Student: What is the starting design, and how does it sit on its target?

Tutor: It is a 64-residue helical minibinder against a DUF547 domain-containing protein from Gammaproteobacteria. All structures and outcomes here are computed, with no affinity measured.

Target: MTNYFKKISIAPLFLLCITANVTAQNFSHDDFHKVISQHVTDGIVDYPAINNSIDYHNYITALKEKNKFHSSREELSYWINAYNALAIKGILDDRSPESFFGKVGYFYNAEYKVNGETINLYNLEHDIIIPLGEPRIHFALNCASASCPKLNSTTYQPDKLEQQLEHATISFINDKKLNQFDMKTKTARISKIFDWFEEDFAKYSGSVQNYLALYVTDKNISNALAANAFEIEYLEYDWSLNGIPPDTLHTEKN

Starting binder: DPVAEARRFLANRSKKYAGHPKIQEMVREARAALERYVRLGPPAYDELKRRFEALFDFLQSGRE

In silico complex, binder last:
């Protein structure tokens, strides 16, 4: 009686480990780019049109997911665009920084899910963006107000970030509605941004006047700033809306 | 309700900045001004505005 051995041919289980070599994909700003290229003109924002944009709402949803950044330029670009998109969302959510009660709601009480965290606009700027050590962000972050830096018609992008920040800085500092230099009286009436964020500018260049001297295009004014020759005054900040307001029919829940 | 929003804001700032004497002082002053405004209405508005704007400007600067 011969041994009954069935040879079980176990074909080698080719465990196709699909190594999902998912290199973390760069976060796309294309949806926000479409929105602001169509609905922002020279810093004037069409809030009703943005509220009706599926691309805008898709971008806000995409911001909620945790992301891996592959460079400091990618990280900074992401947070600038995120801040600007969420600053718009605050207006669309029927908040406004225009009154002092409105500022409480807009900057501090409204929270957003972004990059896997929950945060308000104040903490996004102060706890995430400012610590990245780039003072030119103060000319790129838009808080929906007339005295804010103009909202770009394009997103900030890692490969263009240096030029975009430089352009935003030169544009803001040389805007005569926002910063006024009187060589006769040696009085500089400048944006409140330079008061609020004095430490950021002073850390970079030693003083606000030294910082301004780097970017002011008029050479006589630039030389006087470099010599600390101005008395500094701060203009009243215009918190009125930087565009076409949403109406009662433009709620997020419609 | 803006008053309820303002009370929550002040409570949250007091909690977040428990170790910051200047912010605690400004929060106390703003809270007192808010409760006077709730009781008294328009005659207390200018002080309320001044206290909240001072607190807001201080927080914006990040100075401690």
């Amino acid at each position: 009686m011969t041994n009954y051995f069935k040879k079980i041919s176990i074909a080698p289980l080719f465990l196709l480990c699909i190594t999902a070599n998912v290199t973390a994909q760069n976060f796309s700003h294309d949806d926000f780019h479409k929105v602001i290229s169509q609905h922002v003109t020279d810093g004037i924002v069409d809030y009703p049109a943005i509220n009706n944009s599926i691309d805008y709402h898709n971008y806000i949803t995409a911001l909620k997911e945790k992301n891996k950044f592959h460079s400091s330029r990618e990280e900074l670009s992401y947070w600038i665009n995120a801040y600007n998109a969420l600053a718009i969302k605050g207006i669309l959510d029927d908040r406004s920084p225009e009154s002092f009660f409105g500022k409480v709601g807009y900057f501090y009480n409204a929270e957003y899910k972004v990059n896997g965290e929950t945060i308000n606009l104040y903490n996004l700027e102060h706890d995430i963006i400012i610590p990245l050590g780039e003072p030119r962000i103060h000319f790129a972050l838009n808080c929906a107000s007339a005295s804010c830096p103009k909202l770009n018609s394009t997103t900030y992008q890692p490969d263009k970030l240096e030029q975009q920040l430089e352009h935003a800085t030169i544009s803001f500092i040389n805007d005569k509605k926002l910063n006024q230099f009187d060589m006769k009286t040696k009085t500089a009436r400048i944006s409140k941004i330079f008061d609020w964020f004095e430490e950021d500018f002073a850390k970079y260049s030693g003083s606000v006047q030294n910082y301004l001297a780097l970017y002011v295009t008029d050479k006589n004014i630039s030389n006087a700033l470099a010599a600390n020759a101005f008395e500094i005054e701060y203009l009243e900040y215009d918190w009125s809306l930087n565009g076409i307001p949403p109406d009662t029919l433009h709620t997020e829940k419609n | 309700d803006p008053v309820a929003e303002a009370r929550r804001f002040l409570a949250n700032r007091s909690k977040k900045y428990a170790g910051h004497p200047k912010i605690q002082e400004m929060v106390r002053e703003a809270r007192a001004a808010l409760e006077r405004y709730v009781r008294l209405g328009p005659p207390a508005y200018d002080e309320l505005k001044r206290r909240f704007e001072a607190l807001f400007d201080f927080l914006q600067s990040g100075r401690e």

The binder's first and third helices cover a hydrophobic patch formed by the target's Phe100, Phe101, Val104 and Tyr108, and the third reaches on to Trp196. Salt bridges line the rim.

Student: What happens with Lys49 to Glu, where the binder's third helix rests on target Phe100?

Tutor: Predicted affinity is higher, and this becomes the working design. Glu49 still lies against Phe100, while binder Glu53 gains a salt bridge to target Lys103. Removing a nearby positive charge may favor that pairing.

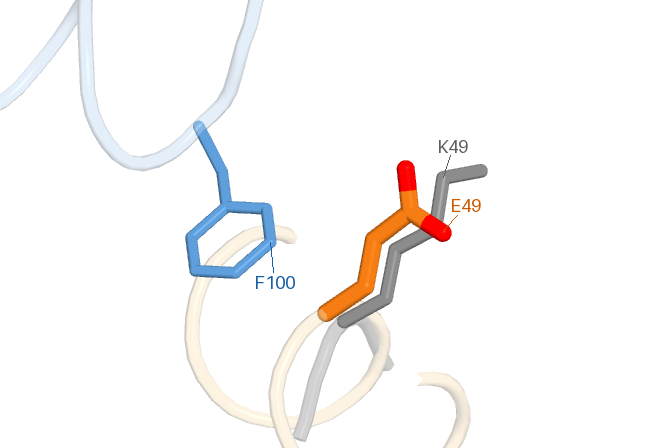
Binder Lys49 to Glu beside Phe100, with the old side chain gray, the new one orange and target residues blue. Here and below, any dashes link polar atoms that lie close in one sampled model; a bond that most other predictions lack is treated as absent in the text.

Student: What about Tyr45 to Glu with Gln60 to Val? Tyr45 touches target Phe100; Gln60 touches Trp196 and makes a backbone hydrogen bond to His126.

Tutor: Predicted binding is much weaker. Val60 keeps both contacts, but Glu45 loses hold of the target. Losing aromatic cover for Phe100 is a plausible cause, though the two substitutions aren't separated.

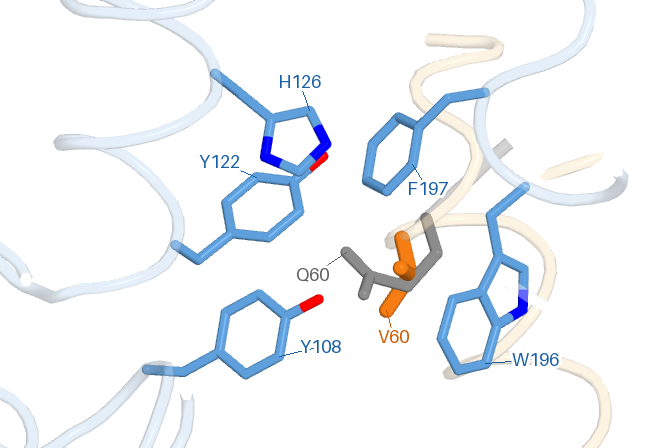
Gln60 to Val among target Tyr122, His126 and Trp196.

Student: And Phe52 to His, where the ring meets target Phe100 and Val104?

Tutor: That lowers predicted affinity. His52 reaches only Phe100, and binder Phe56 shifts from Phe100 and Val104 toward Phe107 and Trp239. A smaller, more polar ring probably fills this greasy spot less well.

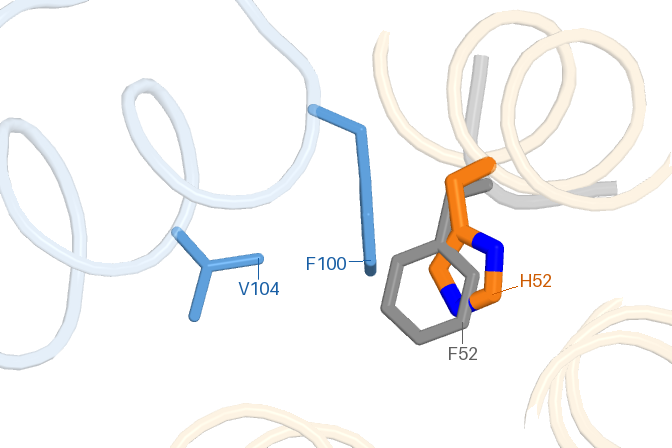
Phe52 to His beside target Phe100 and Val104.

Student: Take Leu48 to Lys with Phe56 to Leu. Leu48 touches the target's Phe100 and Phe101; Phe56 touches its Phe100, Lys103, Val104 and Tyr108.

Tutor: Predicted binding is far weaker, with no reliable placement of the binder. A charge against two aromatic rings could be costly, but the change at 56 may contribute too.

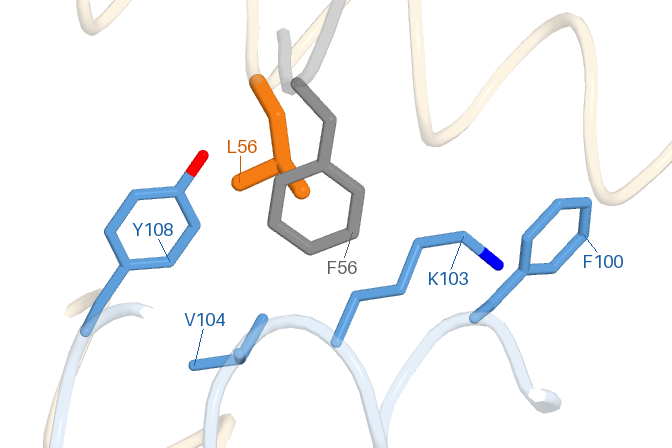
Phe56 to Leu with target Phe100, Lys103, Val104 and Tyr108.

Student: Suppose Leu48, on those same rings, goes to Asn, and Glu53, paired with target Lys103, goes to Tyr.

Tutor: Predicted affinity is much lower, and the binding arrangement is uncertain. The mutant gives up both a hydrophobic side chain and a salt-bridging charge, and either could matter.

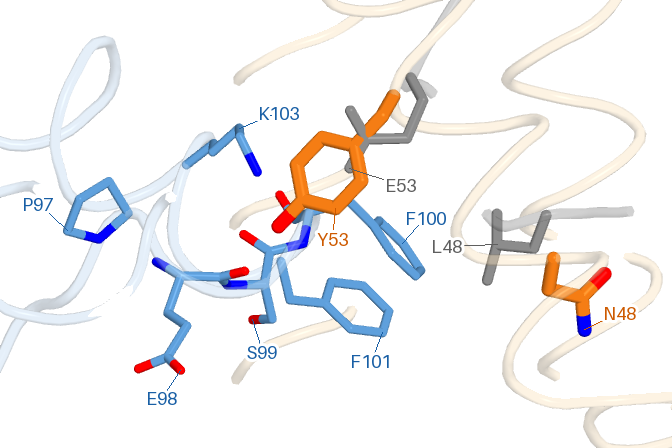
Glu53 to Tyr and Leu48 to Asn, laid onto the earlier pose, near target Phe100, Phe101 and Lys103.

Student: How about Tyr17 to Asn with Gln60 to Gly? Tyr17, in a binder loop, grazes target Tyr122, and Gln60 meets His126 and Trp196.

Tutor: This mutant has weaker predicted binding. Asn17 makes no lasting contact, and Gly60 keeps the backbone bond but loses Trp196. Glycine offers no side chain for packing and may also loosen the helix.

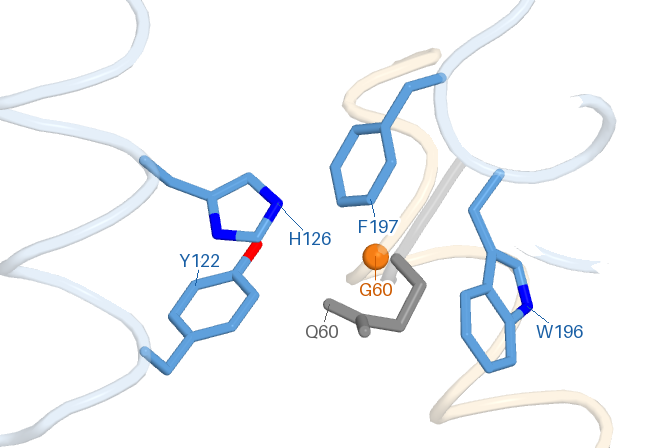
Gln60 to Gly near target His126, Trp196 and Phe197.

Student: What does Leu48 to Asn do alone, at its place on target Phe100 and Phe101?

Tutor: Predicted affinity is lower. Asn48 loses Phe101, and binder Phe56 again slips off Phe100 and Val104. A short polar side chain seems a poor partner for the rings. The drop is smaller than when Glu53 also goes to Tyr, so that substitution appears to add its own cost.

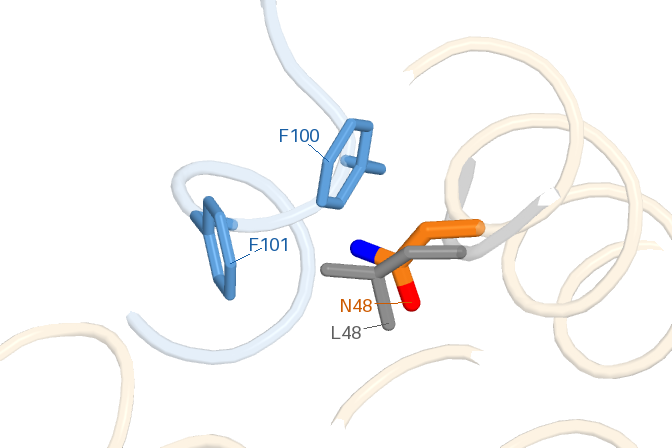
Leu48 to Asn beside target Phe100 and Phe101.

Student: In the binder's first helix, Glu5 forms a salt bridge with target Arg95 and a backbone hydrogen bond with Asn109. What about Glu5 to Arg?

Tutor: The result is much weaker predicted binding. Arg5 rests against Asn109, but both bonds are gone. The reversal likely replaces attraction to Arg95 with repulsion, and new contacts from binder Arg13 and Arg63 don't compensate.

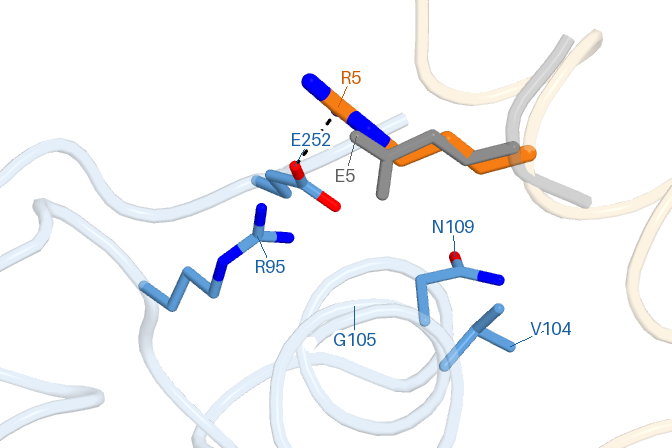
Glu5 to Arg near target Arg95 and Asn109.

Student: And Ser61 to Phe with Arg63 to Glu? In the working design, they only brush target Trp196 and Glu199, respectively.

Tutor: Predicted affinity is far lower, and no dependable pose emerges. Glu63 might be repelled by the target's Asp195, Glu198 and Glu199, or bulky Phe61 might crowd Trp196.

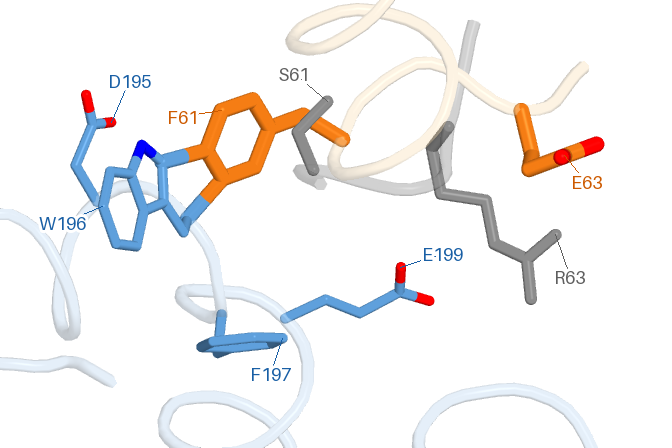
Ser61 to Phe and Arg63 to Glu near target Asp195, Trp196 and Glu199.

Student: What about Phe56 to Arg, amid target Phe100, Lys103, Val104 and Tyr108?

Tutor: Binding is predicted to be much weaker, with the binder's position unresolved. A positive charge probably suits neither the hydrophobic surface nor the neighboring Lys103.

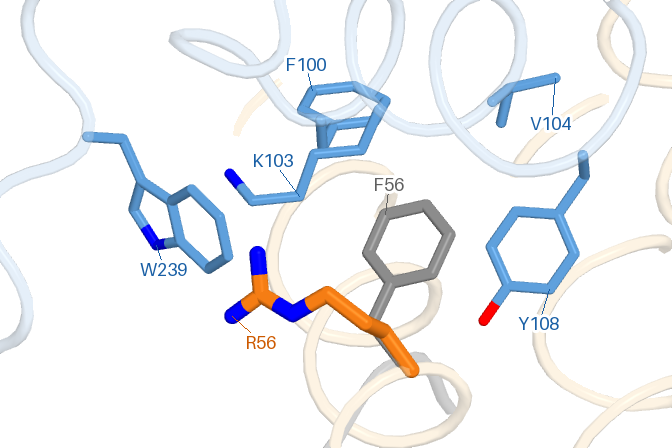
Phe56 to Arg, laid onto the earlier pose, among target Phe100, Lys103, Val104 and Tyr108.

Student: Consider Tyr17 to Met with Leu48 to Glu. Tyr17 skims target Tyr122, while Leu48 spans Phe100 and Phe101.

Tutor: Predicted affinity comes out lower. Met17 has no stable contact, and Glu48 loses Phe101, although binder Val3 now touches that ring. The resemblance to Asn48 suggests that polarity at 48 is the trouble, but Met17 isn't ruled out.

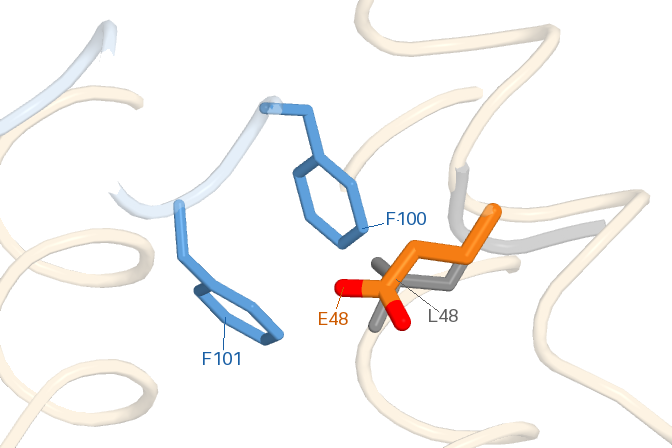
Leu48 to Glu beside target Phe100 and Phe101.

Student: Binder Asp57 hydrogen-bonds to target Trp196. What happens with Asp57 to Pro?

Tutor: Predicted binding becomes far weaker. The binder shifts, leaving Pro57 just grazing Tyr122. Its Tyr45 and Leu48 leave Phe100, and Glu53 parts from Lys103. Proline lacks the backbone NH that a helix needs, so it may distort the third helix as well as remove the bond to Trp196.

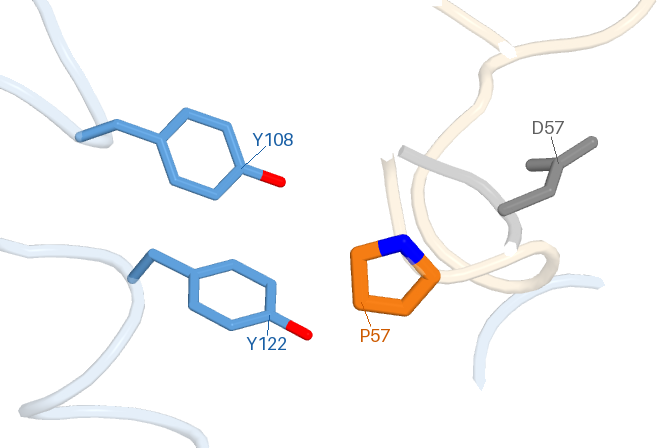
Asp57 to Pro near target Tyr108 and Tyr122, with the old binder laid onto the new pose.

Student: And Phe9 to Trp with Gln60 to Glu? Phe9 lies on target Val104 and Tyr108, Gln60 on His126 and Trp196.

Tutor: Together they give lower predicted affinity. Both keep their contacts, and Glu60 adds Phe197 but sits near the target's like-charged Glu125. Binder Glu5 loses its bond to Asn109, and Leu59 leaves Tyr108. Repulsion, the larger ring or both could be responsible.

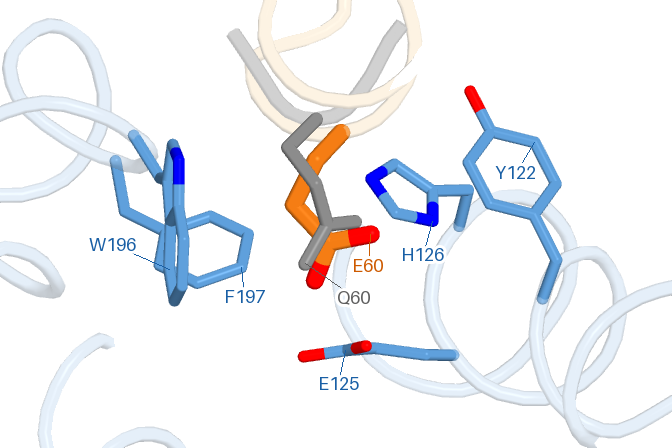
Gln60 to Glu near target Glu125, His126, Trp196 and Phe197.

Student: What of Pro2 to Glu with Ser14 to Ala? Pro2 touches target Phe101, and Ser14 has no regular partner on the target.

Tutor: Predicted binding is stronger, so both join the working design. Glu2 still touches Phe101, Ala14 stays clear of the target, and binder Arg63 forms salt bridges with Asp195 and Glu198. Similar Asp195 contacts appear in mutants that fare worse, so they don't settle the cause. Alanine in a helix and glutamate near its start may each stabilize the fold.

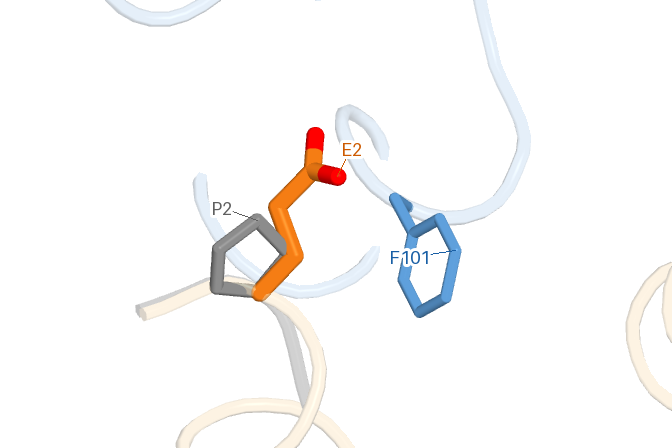
Pro2 to Glu beside target Phe101.

Student: How does Tyr17 to Asn fare alone, given the tyrosine's light touch on target Tyr122?

Tutor: Predicted affinity is about the same, and the working design keeps Tyr17. Asn17 loses the contact, which apparently matters little here. That points to Gly60 as the cost in the earlier pair, although the working design has changed since.

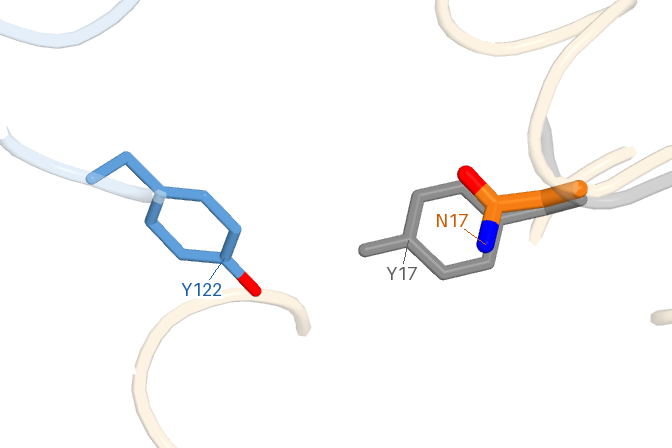
Tyr17 to Asn beside target Tyr122.

Student: And Arg13 to Met with Phe56 to Ile? Arg13 only just reaches target Tyr108; Phe56 contacts Phe100, Lys103, Val104 and Tyr108.

Tutor: Predicted affinity is higher, and both are kept. Met13 settles against Tyr108, and Ile56 retains all its partners but Val104. Binder Tyr17 gains a hydrogen bond to Tyr122, while Leu34 leaves Phe101. Hydrophobic cover for Tyr108 may help, but neither substitution can take the credit alone.

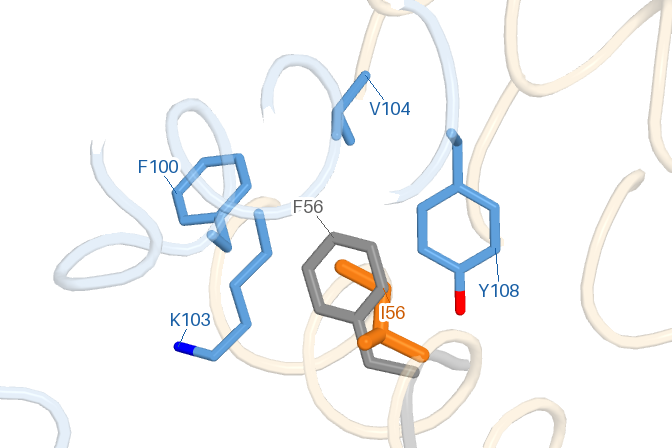
Phe56 to Ile among target Phe100, Lys103, Val104 and Tyr108.

Student: Which design is best overall?

Tutor: That one, with much stronger predicted binding than the start. It carries Pro2 to Glu, Arg13 to Met, Ser14 to Ala, Lys49 to Glu and Phe56 to Ile.

Final binder: DEVAEARRFLANMAKKYAGHPKIQEMVREARAALERYVRLGPPAYDELERRFEALIDFLQSGRE

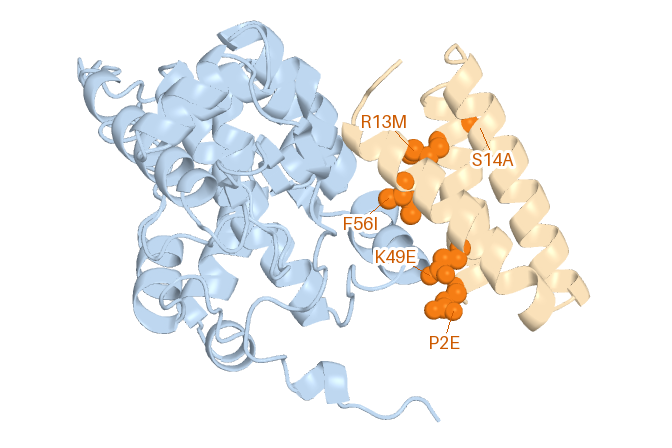
The final complex, with the target pale blue, the binder pale orange and side chains that differ from the start as orange spheres.

Student: So what does this target want from a binder?

Tutor: The predictions favor hydrophobic cover for its Phe100, Phe101, Val104 and Tyr108. Binder Leu48, Phe52 and a nonpolar residue at 56 have the clearest support, with Phe9, Met13 and Tyr45 around them. Position 56 need not be aromatic, since Ile serves alongside Met13, though Leu fares badly alongside Lys48.

At the rim, they favor complementary charges: binder Glu5 for target Arg95, Glu53 for Lys103 and probably Arg63 for Asp195. They also prefer Glu to Lys at binder position 49, and support keeping Asp57 and Gln60 against target Trp196.

They disfavor polar or charged side chains at binder positions 48, 52 and 56, a positive charge at 5, and proline or probably glycine late in the third helix.